Side-chain edits in a minibinder against a DNA ligase BRCT domain

The target was the BRCT domain of DNA ligase from Persephonella marina: VVENIFEGKTFVFTGTLSCCSREIAQEIVERLGGHASSSVSRKTSYVVVGENPGSKYRKALSLGVQILDEKQFIEMIKDHIPDDLKDKVH

The starting design was a helical minibinder of 89 residues: SLARRIKNKIRRRHRRHARRILRAIKNHPRLRPQLATLYQQALDVYNESMGKLAAAVAAGKPDKDLGKILNSYNFRAEDILDDLKEALQ

Structure prediction before any mutation:
Amino acid sequence: VVENIFEGKTFVFTGTLSCCSREIAQEIVERLGGHASSSVSRKTSYVVVGENPGSKYRKALSLGVQILDEKQFIEMIKDHIPDDLKDKVH
Amino acid sequence: SLARRIKNKIRRRHRRHARRILRAIKNHPRLRPQLATLYQQALDVYNESMGKLAAAVAAGKPDKDLGKILNSYNFRAEDILDDLKEALQ
Repeated sequence: VVENIFEGKTFVFTGTLSCCSREIAQEIVERLGGHASSSVSRKTSYVVVGENPGSKYRKALSLGVQILDEKQFIEMIKDHIPDDLKDKVH
Repeated sequence: SLARRIKNKIRRRHRRHARRILRAIKNHPRLRPQLATLYQQALDVYNESMGKLAAAVAAGKPDKDLGKILNSYNFRAEDILDDLKEALQ
């Protein structure tokens, strides 16, 4: 899958995902043309919030950055997961 | 056993992160209050995860449940490390 559906988009992850590791989630974002960052800024497009999130969740709320839960993130990527990563996503 | 391997992975990562936070406190004494909070958070996550692992083993939980404990620990440890990096920038 070579679509750039996330071109120009920056994602930040916080909290626990059940579908895959953070590394795999970040790699999927990068493979789809986006950027995965470790810090939230006003330029962040989405903060994906898993269970028991850290301080980045509150920072996203204070800056008004769009929040996605795990289900919403999975819905965005489900038809675009690169074939070599499909066995690493549950 | 899987439980022993998970225990060792959590212990090693915690020790590494704790040392990194303590080094940051030494290098940035004015940041001690917030860095000490991160150190305590790391310790709390470690103790909680080790307690959950011990309880899951005692209850005879399957390997996938033990793997979920490790996964949860890894995400929480990474969030704390990100907070450390943010505090130091």

The site on the target combined a strand and loop running from T14 through L17, a stretch around G54 and S55, and the positively charged residues R22, K56 and K59. The binder met it with helix 3. Binder N71 hydrogen bonded to the backbone of target L17. Binder F75 lay against target G15, T16, L17, S21 and R22, and its backbone took a hydrogen bond from that arginine.

The rest of the binding face was acidic. Binder E78 formed a salt bridge with target R22, close to the like charge of target E23. Binder D79 paired with target R22 and K56 and hydrogen bonded to T14 and the backbone of G15 and G54. Binder D82 also paired with target R22 and K56 while resting against S38. Binder D83 hydrogen bonded to target S55, and binder E86 paired with target K59.

All structures and outcomes here were computed by a model that judged predicted interfaces, and none was measured.

1. D44->G in helix 2 and P62->S in a binder loop together ranked higher than the start, and this variant became the working design. Neither position had a lasting contact with the target before or after, and the backbone hydrogen bond from binder F75 to target R22 was lost. The contacts did not explain the gain. Glycine and serine allow the backbone more freedom than the residues they replaced, so the helices may have settled differently, but neither edit was tested alone.

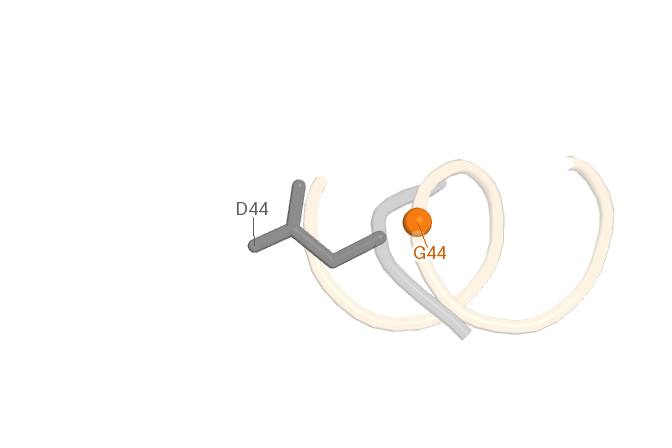
The binder's D44->G edit, with the old side chain in gray and the new residue in orange; target residues, blue in close-ups, are too distant to appear here. The close-ups each come from a single predicted structure, whose polar contacts are dashed; a bond that most other predictions lack is treated as absent in the text.

2. E78->Q, in helix 3, was expected to hurt binding a great deal and was dropped. The glutamate had lain against target R22 and formed a salt bridge with it, whereas the glutamine only grazed the arginine. Glutamine is nearly the same size as glutamate but neutral, so the lost charge pairing was the likely cost in this design.

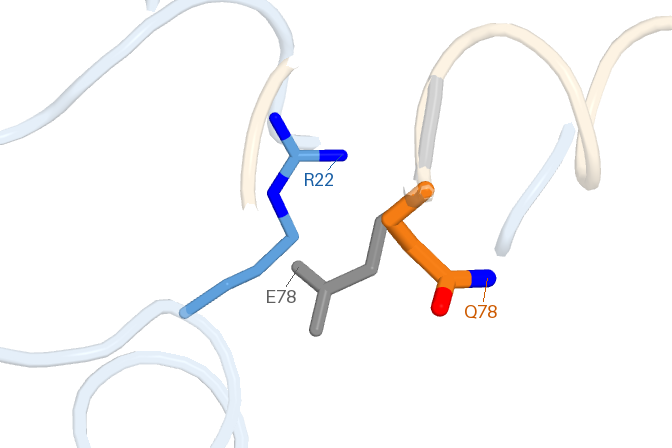
E78->Q on the binder, beside target R22.

3. With F75->P and D83->L, the variant ranked far lower than the working design. The model could not place it reliably on the target, so there were no new contacts to read. The edits removed the ring that had covered the target's G15 to L17 loop, along with the carboxylate that had bonded to target S55. Proline lacks the backbone NH that a helix relies on, and a leucine side chain cannot hydrogen bond, so either edit could have been responsible.

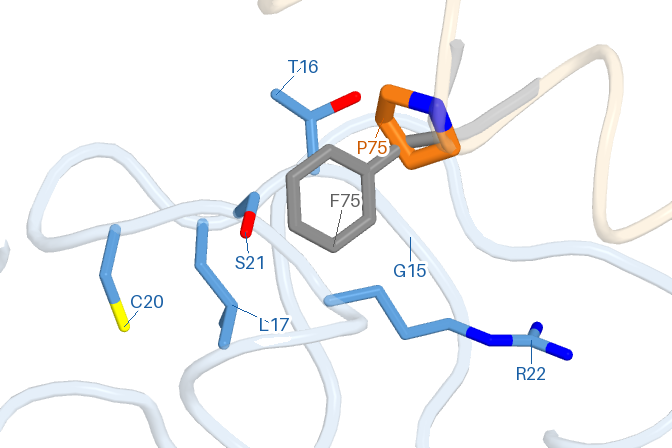
F75->P overlaid on the earlier design's pose, with target G15, T16, L17, C20, S21 and R22.

4. N71->L with F75->N made binding much less likely, by the model. Binder L71 leaned on target T16 but gave up the hydrogen bond to the L17 backbone. Binder N75 hydrogen bonded to target T16 and touched R22, covering less of the site than the ring had. Farther along the helix, binder D79 lost its bond to the target G54 backbone, and binder D82 lost its salt bridge with R22. The loss of polar contacts plausibly mattered, though the blame could not be divided between the edits.

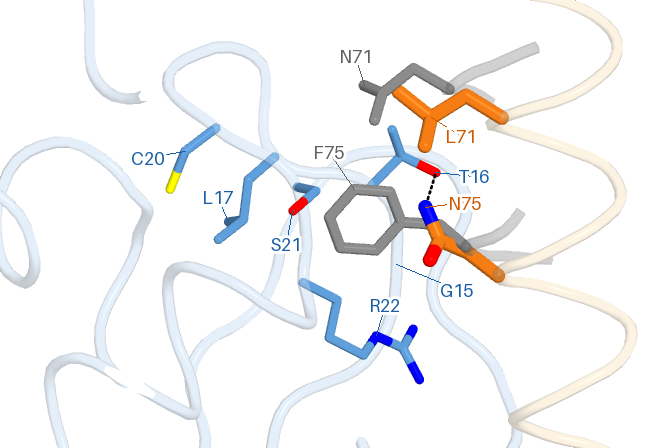
F75->N and N71->L on the binder, facing target G15, T16, L17, C20, S21 and R22.

5. The pair E78->D and D83->S ranked far lower, and no trustworthy bound arrangement emerged. Both edits might pass as conservative, since aspartate keeps the charge and serine can still hydrogen bond. Each shortens the side chain, however, which may have put target R22 or S55 out of reach. The serine also took a negative charge away from a helix facing a positive site.

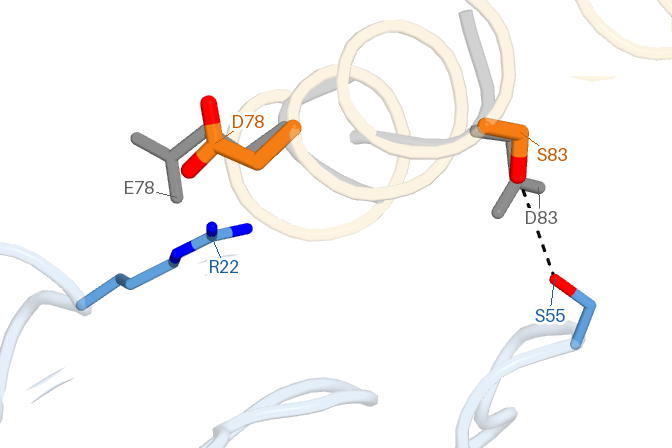
E78->D and D83->S on the binder, with target R22 and S55.

6. D79->W on its own was expected to hurt severely. The aspartate had sat at the centre of the site, linking target T14, the G15 and G54 backbone, and the charges of R22 and K56. With tryptophan there, the model found no convincing way to dock the binder. A small carboxylate suits a spot lined with backbone groups and basic side chains, and a large neutral ring probably could neither fit nor replace those bonds.

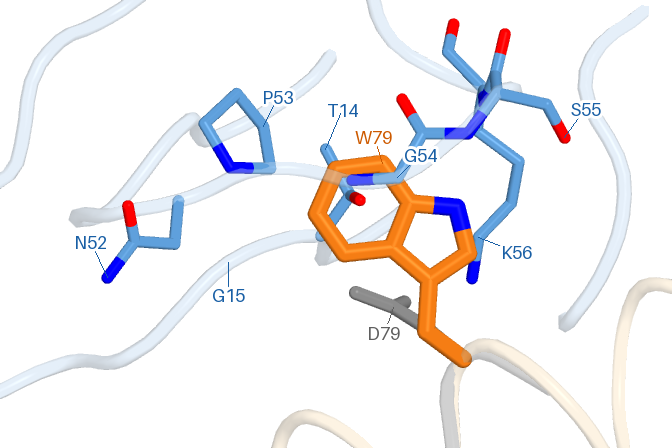
D79->W placed on the earlier design's pose, among target residues including T14, G15, G54, S55 and K56.

7. E86->R, near the end of helix 3, sent the design far down the ranking. The glutamate had formed a salt bridge with target K59, and the arginine variant had no dependable position on the target. Reversing the charge presumably turned an attraction into a repulsion. This single edit suggested that even a pairing at the edge of the site could matter greatly.

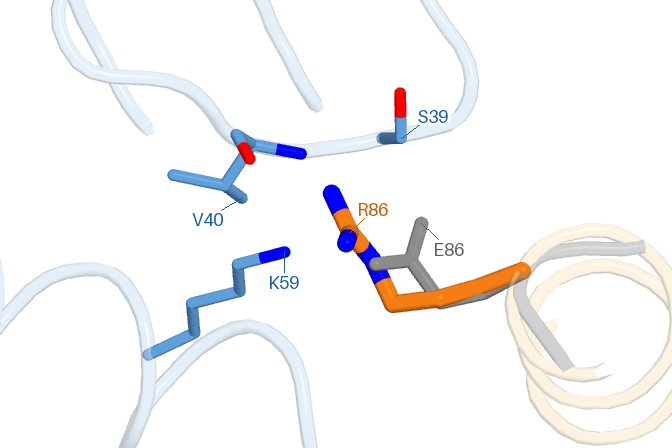
E86->R superimposed on the earlier design's pose, near target S39, V40 and K59.

8. N71->H ranked lower, though by less than the preceding losses, and was not kept. Histidine made the same kind of hydrogen bond to the target L17 backbone as asparagine had, so the contacts did not account for the difference. The bulkier ring may have made that bond with poorer geometry.

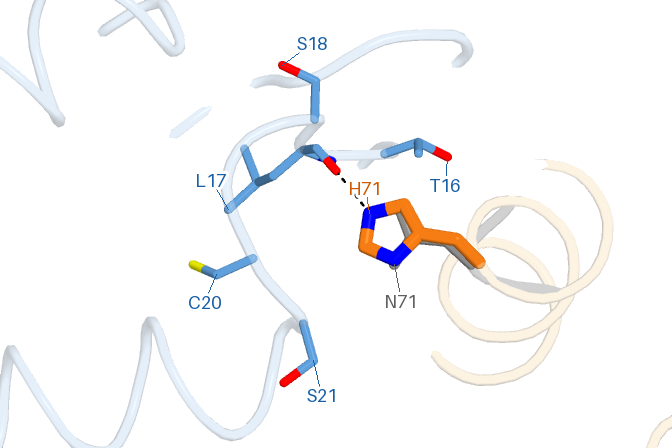
N71->H on the binder, next to target T16, L17, S18, C20 and S21.

9. This step combined M50->L, K68->A and E78->Q, and the model judged the variant much less likely to bind. Binder positions 50, in helix 2, and 68, in helix 3, had no persistent contact with the target in either form. As in step 2, Q78 lost the salt bridge and only brushed target R22. That loss was the simplest explanation, and the accompanying edits did not make up for it.

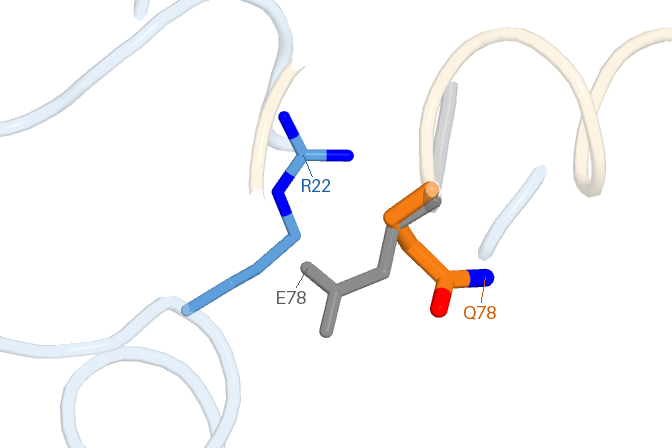
The binder's E78->Q edit, shown with target R22.

10. E78->Q, D79->P and E86->V together ranked far lower, leaving the design from step 1 in place. The model could not settle on a complex. These edits stripped out acids that had paired with target R22, K56 and K59, and they put a proline inside the binding helix. Lost charge, lost hydrogen bonds and a distorted helix were all plausible causes.

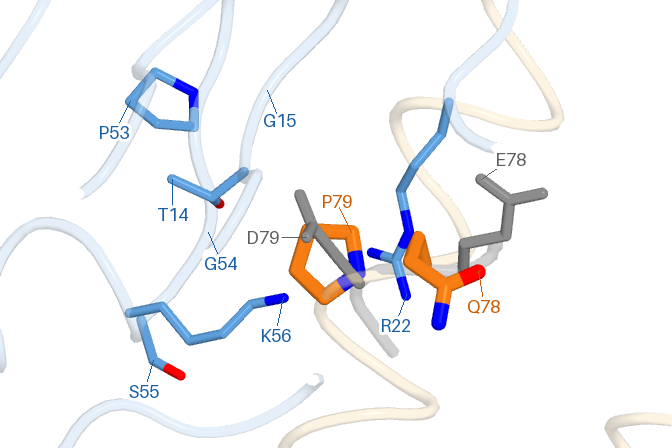
D79->P and E78->Q laid over the earlier design's pose, with target residues including T14, G15, R22, G54 and K56.

11. F75->S was expected to help, and it was carried into the working design. The ring's broad contact with target G15, T16, L17, S21 and R22 gave way to a small contact with T16, and the backbone at binder position 75 regained its hydrogen bond to R22. Meanwhile, binder E78 and D82 lost their salt bridges with that arginine. One reading is that a small side chain let R22 settle against the helix backbone in a better arrangement. Removing the ring had not been enough in steps 3 and 4, but proline and asparagine differ from serine in shape, and each had come with another edit.

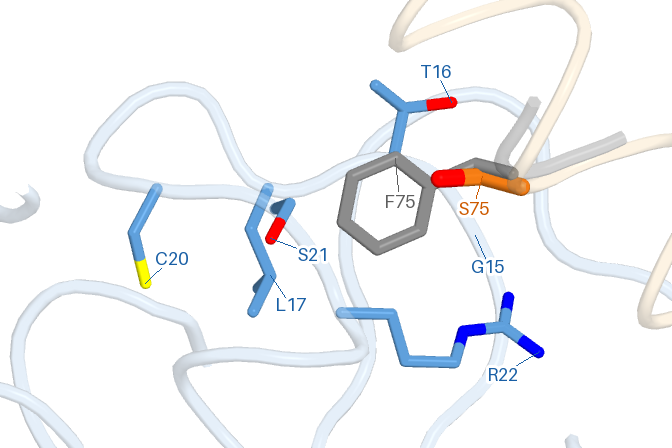
F75->S on the binder, against target G15, T16, L17, C20, S21 and R22.

12. K61->A, K68->A and E78->Q ranked higher as a set, and all three joined the working design. Binder positions 61, in a loop, and 68 made no sustained target contact before or after. E78 had by now only been resting against target R22, and Q78 kept a faint touch. The edit that was costly in steps 2 and 9 therefore no longer had a salt bridge to break, which probably made it tolerable. Removing lysines may also have eased repulsion from the positive site, but no single edit could be credited.

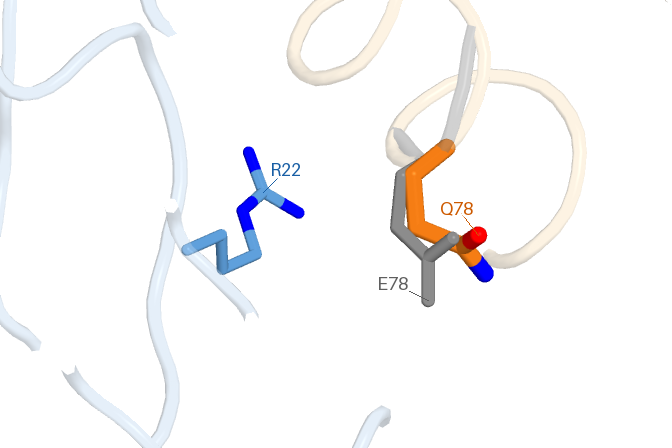
Binder position 78 with the E78->Q edit, alongside target R22.

13. K26->R in helix 1 and T37->V in helix 2 left the ranking about level and were not adopted. Neither binder position engaged the target with its old or new side chain. One edit preserved charge and the other roughly preserved shape, which fitted the lack of effect.

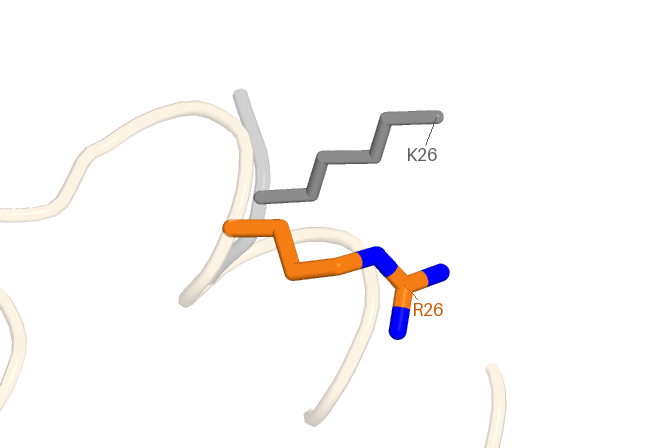
K26->R on the binder, with no target residue near enough to draw.

14. N71->Y and D79->Y were expected to hurt badly, and the variant's placement on the target became uncertain. Binder N71 had held the target L17 backbone, while D79 had bonded to target T14 and G15 and paired with R22 and K56. Tyrosine can hydrogen bond, but its hydroxyl sits at the far end of a large neutral ring. It was probably a poor substitute for short polar groups working so close to the target backbone.

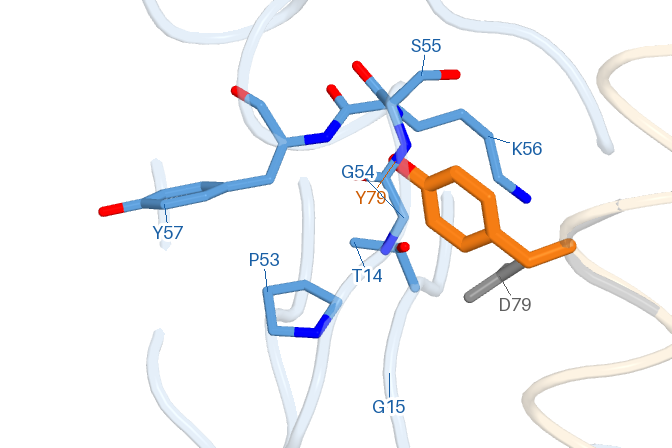
D79->Y set onto the earlier design's pose, with target T14, G15 and P53 through Y57.

15. By the model, D79->H with E86->W was far less likely to bind. No reliable complex was predicted. The edits removed both the central acid that had paired with target R22 and K56 and the outer acid that had paired with K59. Neither ring supplies a negative charge, and the result agreed with the single edits at these positions in steps 6 and 7.

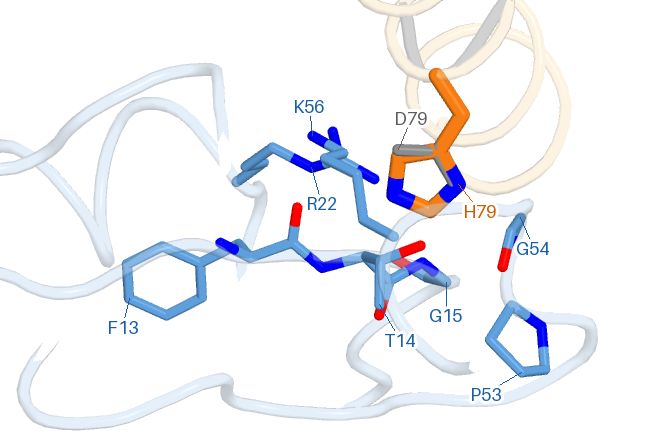
D79->H overlaid on the earlier design's pose, near target residues including T14, G15, R22 and K56.

16. A much lower rank followed N71->S and D83->T, again without a credible docked structure. Both new side chains were polar, but their hydroxyls may have fallen short of the target L17 backbone and S55, which the old residues had reached. Position 83 also lost its charge. Every edit to binder D83 had come with another edit, so its own importance remained an inference.

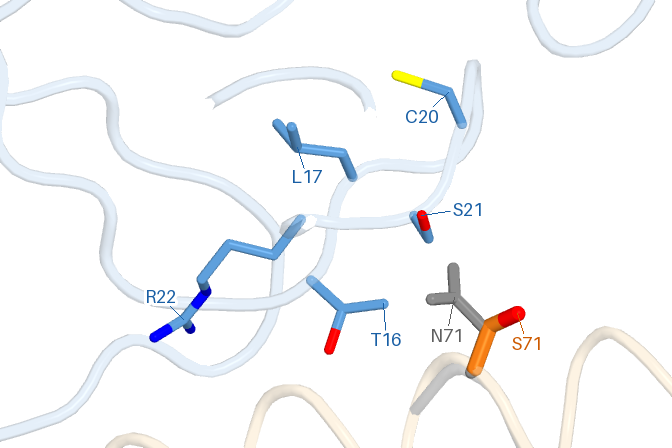
N71->S placed on the earlier design's pose, with target T16, L17, C20, S21 and R22.

17. H17->L, in the binder's helix 1, made essentially no difference to the ranking, and the working design kept its histidine. Neither side chain had a regular contact with the target, so the added hydrophobic surface apparently had nothing there to act on.

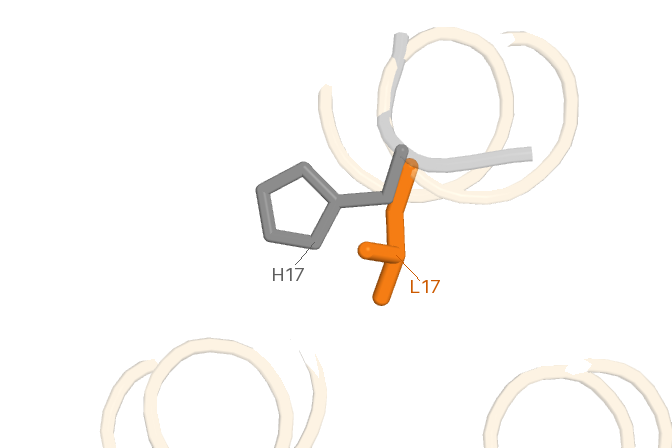
The binder's H17->L edit, too far from the target for any of its residues to be drawn.

18. The combination of N71->Y, D82->T and E86->Q ranked far below the working design, and the model was unsure where it would sit. Binder D82 had lain against target S38 and K56 and formed a salt bridge with the lysine. Threonine and glutamine removed the charges facing target K56 and K59, while tyrosine replaced the amide that had bonded to the L17 backbone. Any of these could have contributed.

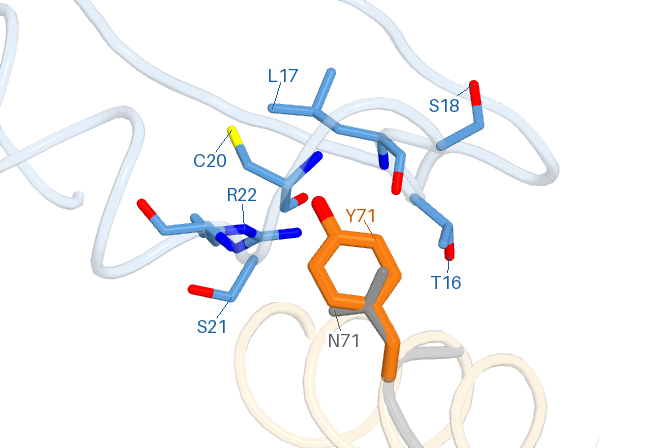
N71->Y superimposed on the earlier design's pose, beside target T16, L17, S18, C20, S21 and R22.

19. S75->Q with D79->H was expected to hurt greatly and was rejected. With no well-defined complex, only the old contacts offered clues. Histidine again removed the carboxylate that had tied together target T14, G15, R22 and K56, which may have been enough. Glutamine might also have crowded target T16, although the larger phenylalanine had once been accommodated there.

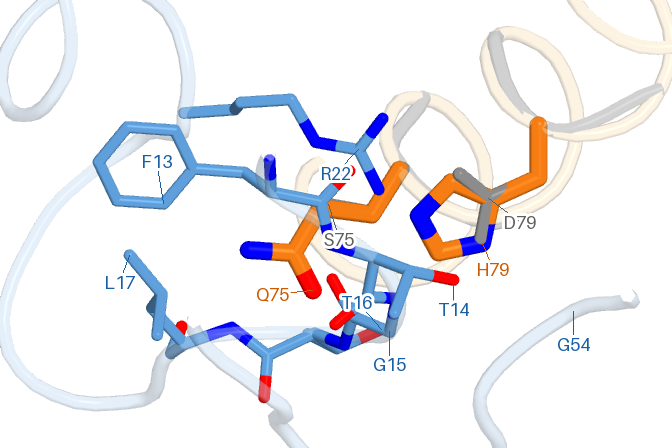
D79->H and S75->Q laid over the earlier design's pose, with target F13 through L17, R22 and G54.

The best design overall came from step 12 and carried D44->G, K61->A, P62->S, K68->A, F75->S and E78->Q. It ranked far higher than the start, and its interface was predicted with confidence.

Its sequence was: SLARRIKNKIRRRHRRHARRILRAIKNHPRLRPQLATLYQQALGVYNESMGKLAAAVAAGASDKDLGAILNSYNSRAQDILDDLKEALQ

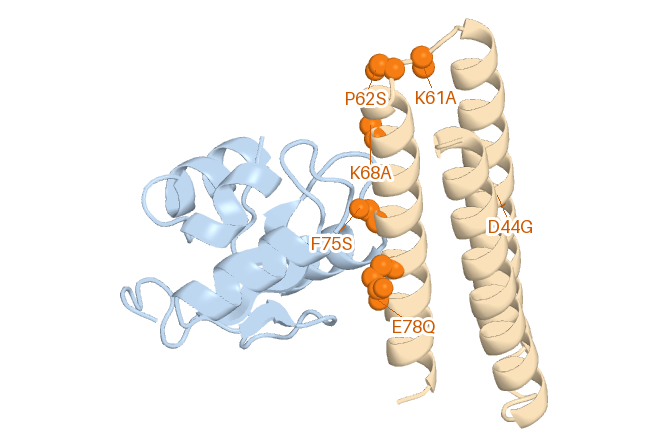
The whole final complex, with the target in pale blue, the binder in pale orange and the side chains that differ from the start as orange spheres.

For this target, the predictions favored a helix presenting compact polar and acidic side chains. The clearest preferences were an aspartate at binder position 79, bonding to target T14 and the G15 backbone while pairing with R22 and K56, and a glutamate at 86 facing target K59. Asparagine was the best residue tried at 71 for reaching the target L17 backbone. At 75, serine against target T16 was preferred to phenylalanine despite covering less surface. Aspartates at 82 and 83, meeting target K56 and S55, also appeared worth keeping, though they were only changed alongside other edits.

The predictions argued against rings at 71 or 79, a positive charge at 86 and, less directly, proline in the binding helix or removal of acids that still held a salt bridge. Position 78 depended on its surroundings: glutamate was favored while it paired with target R22, and glutamine was acceptable once that pairing had gone.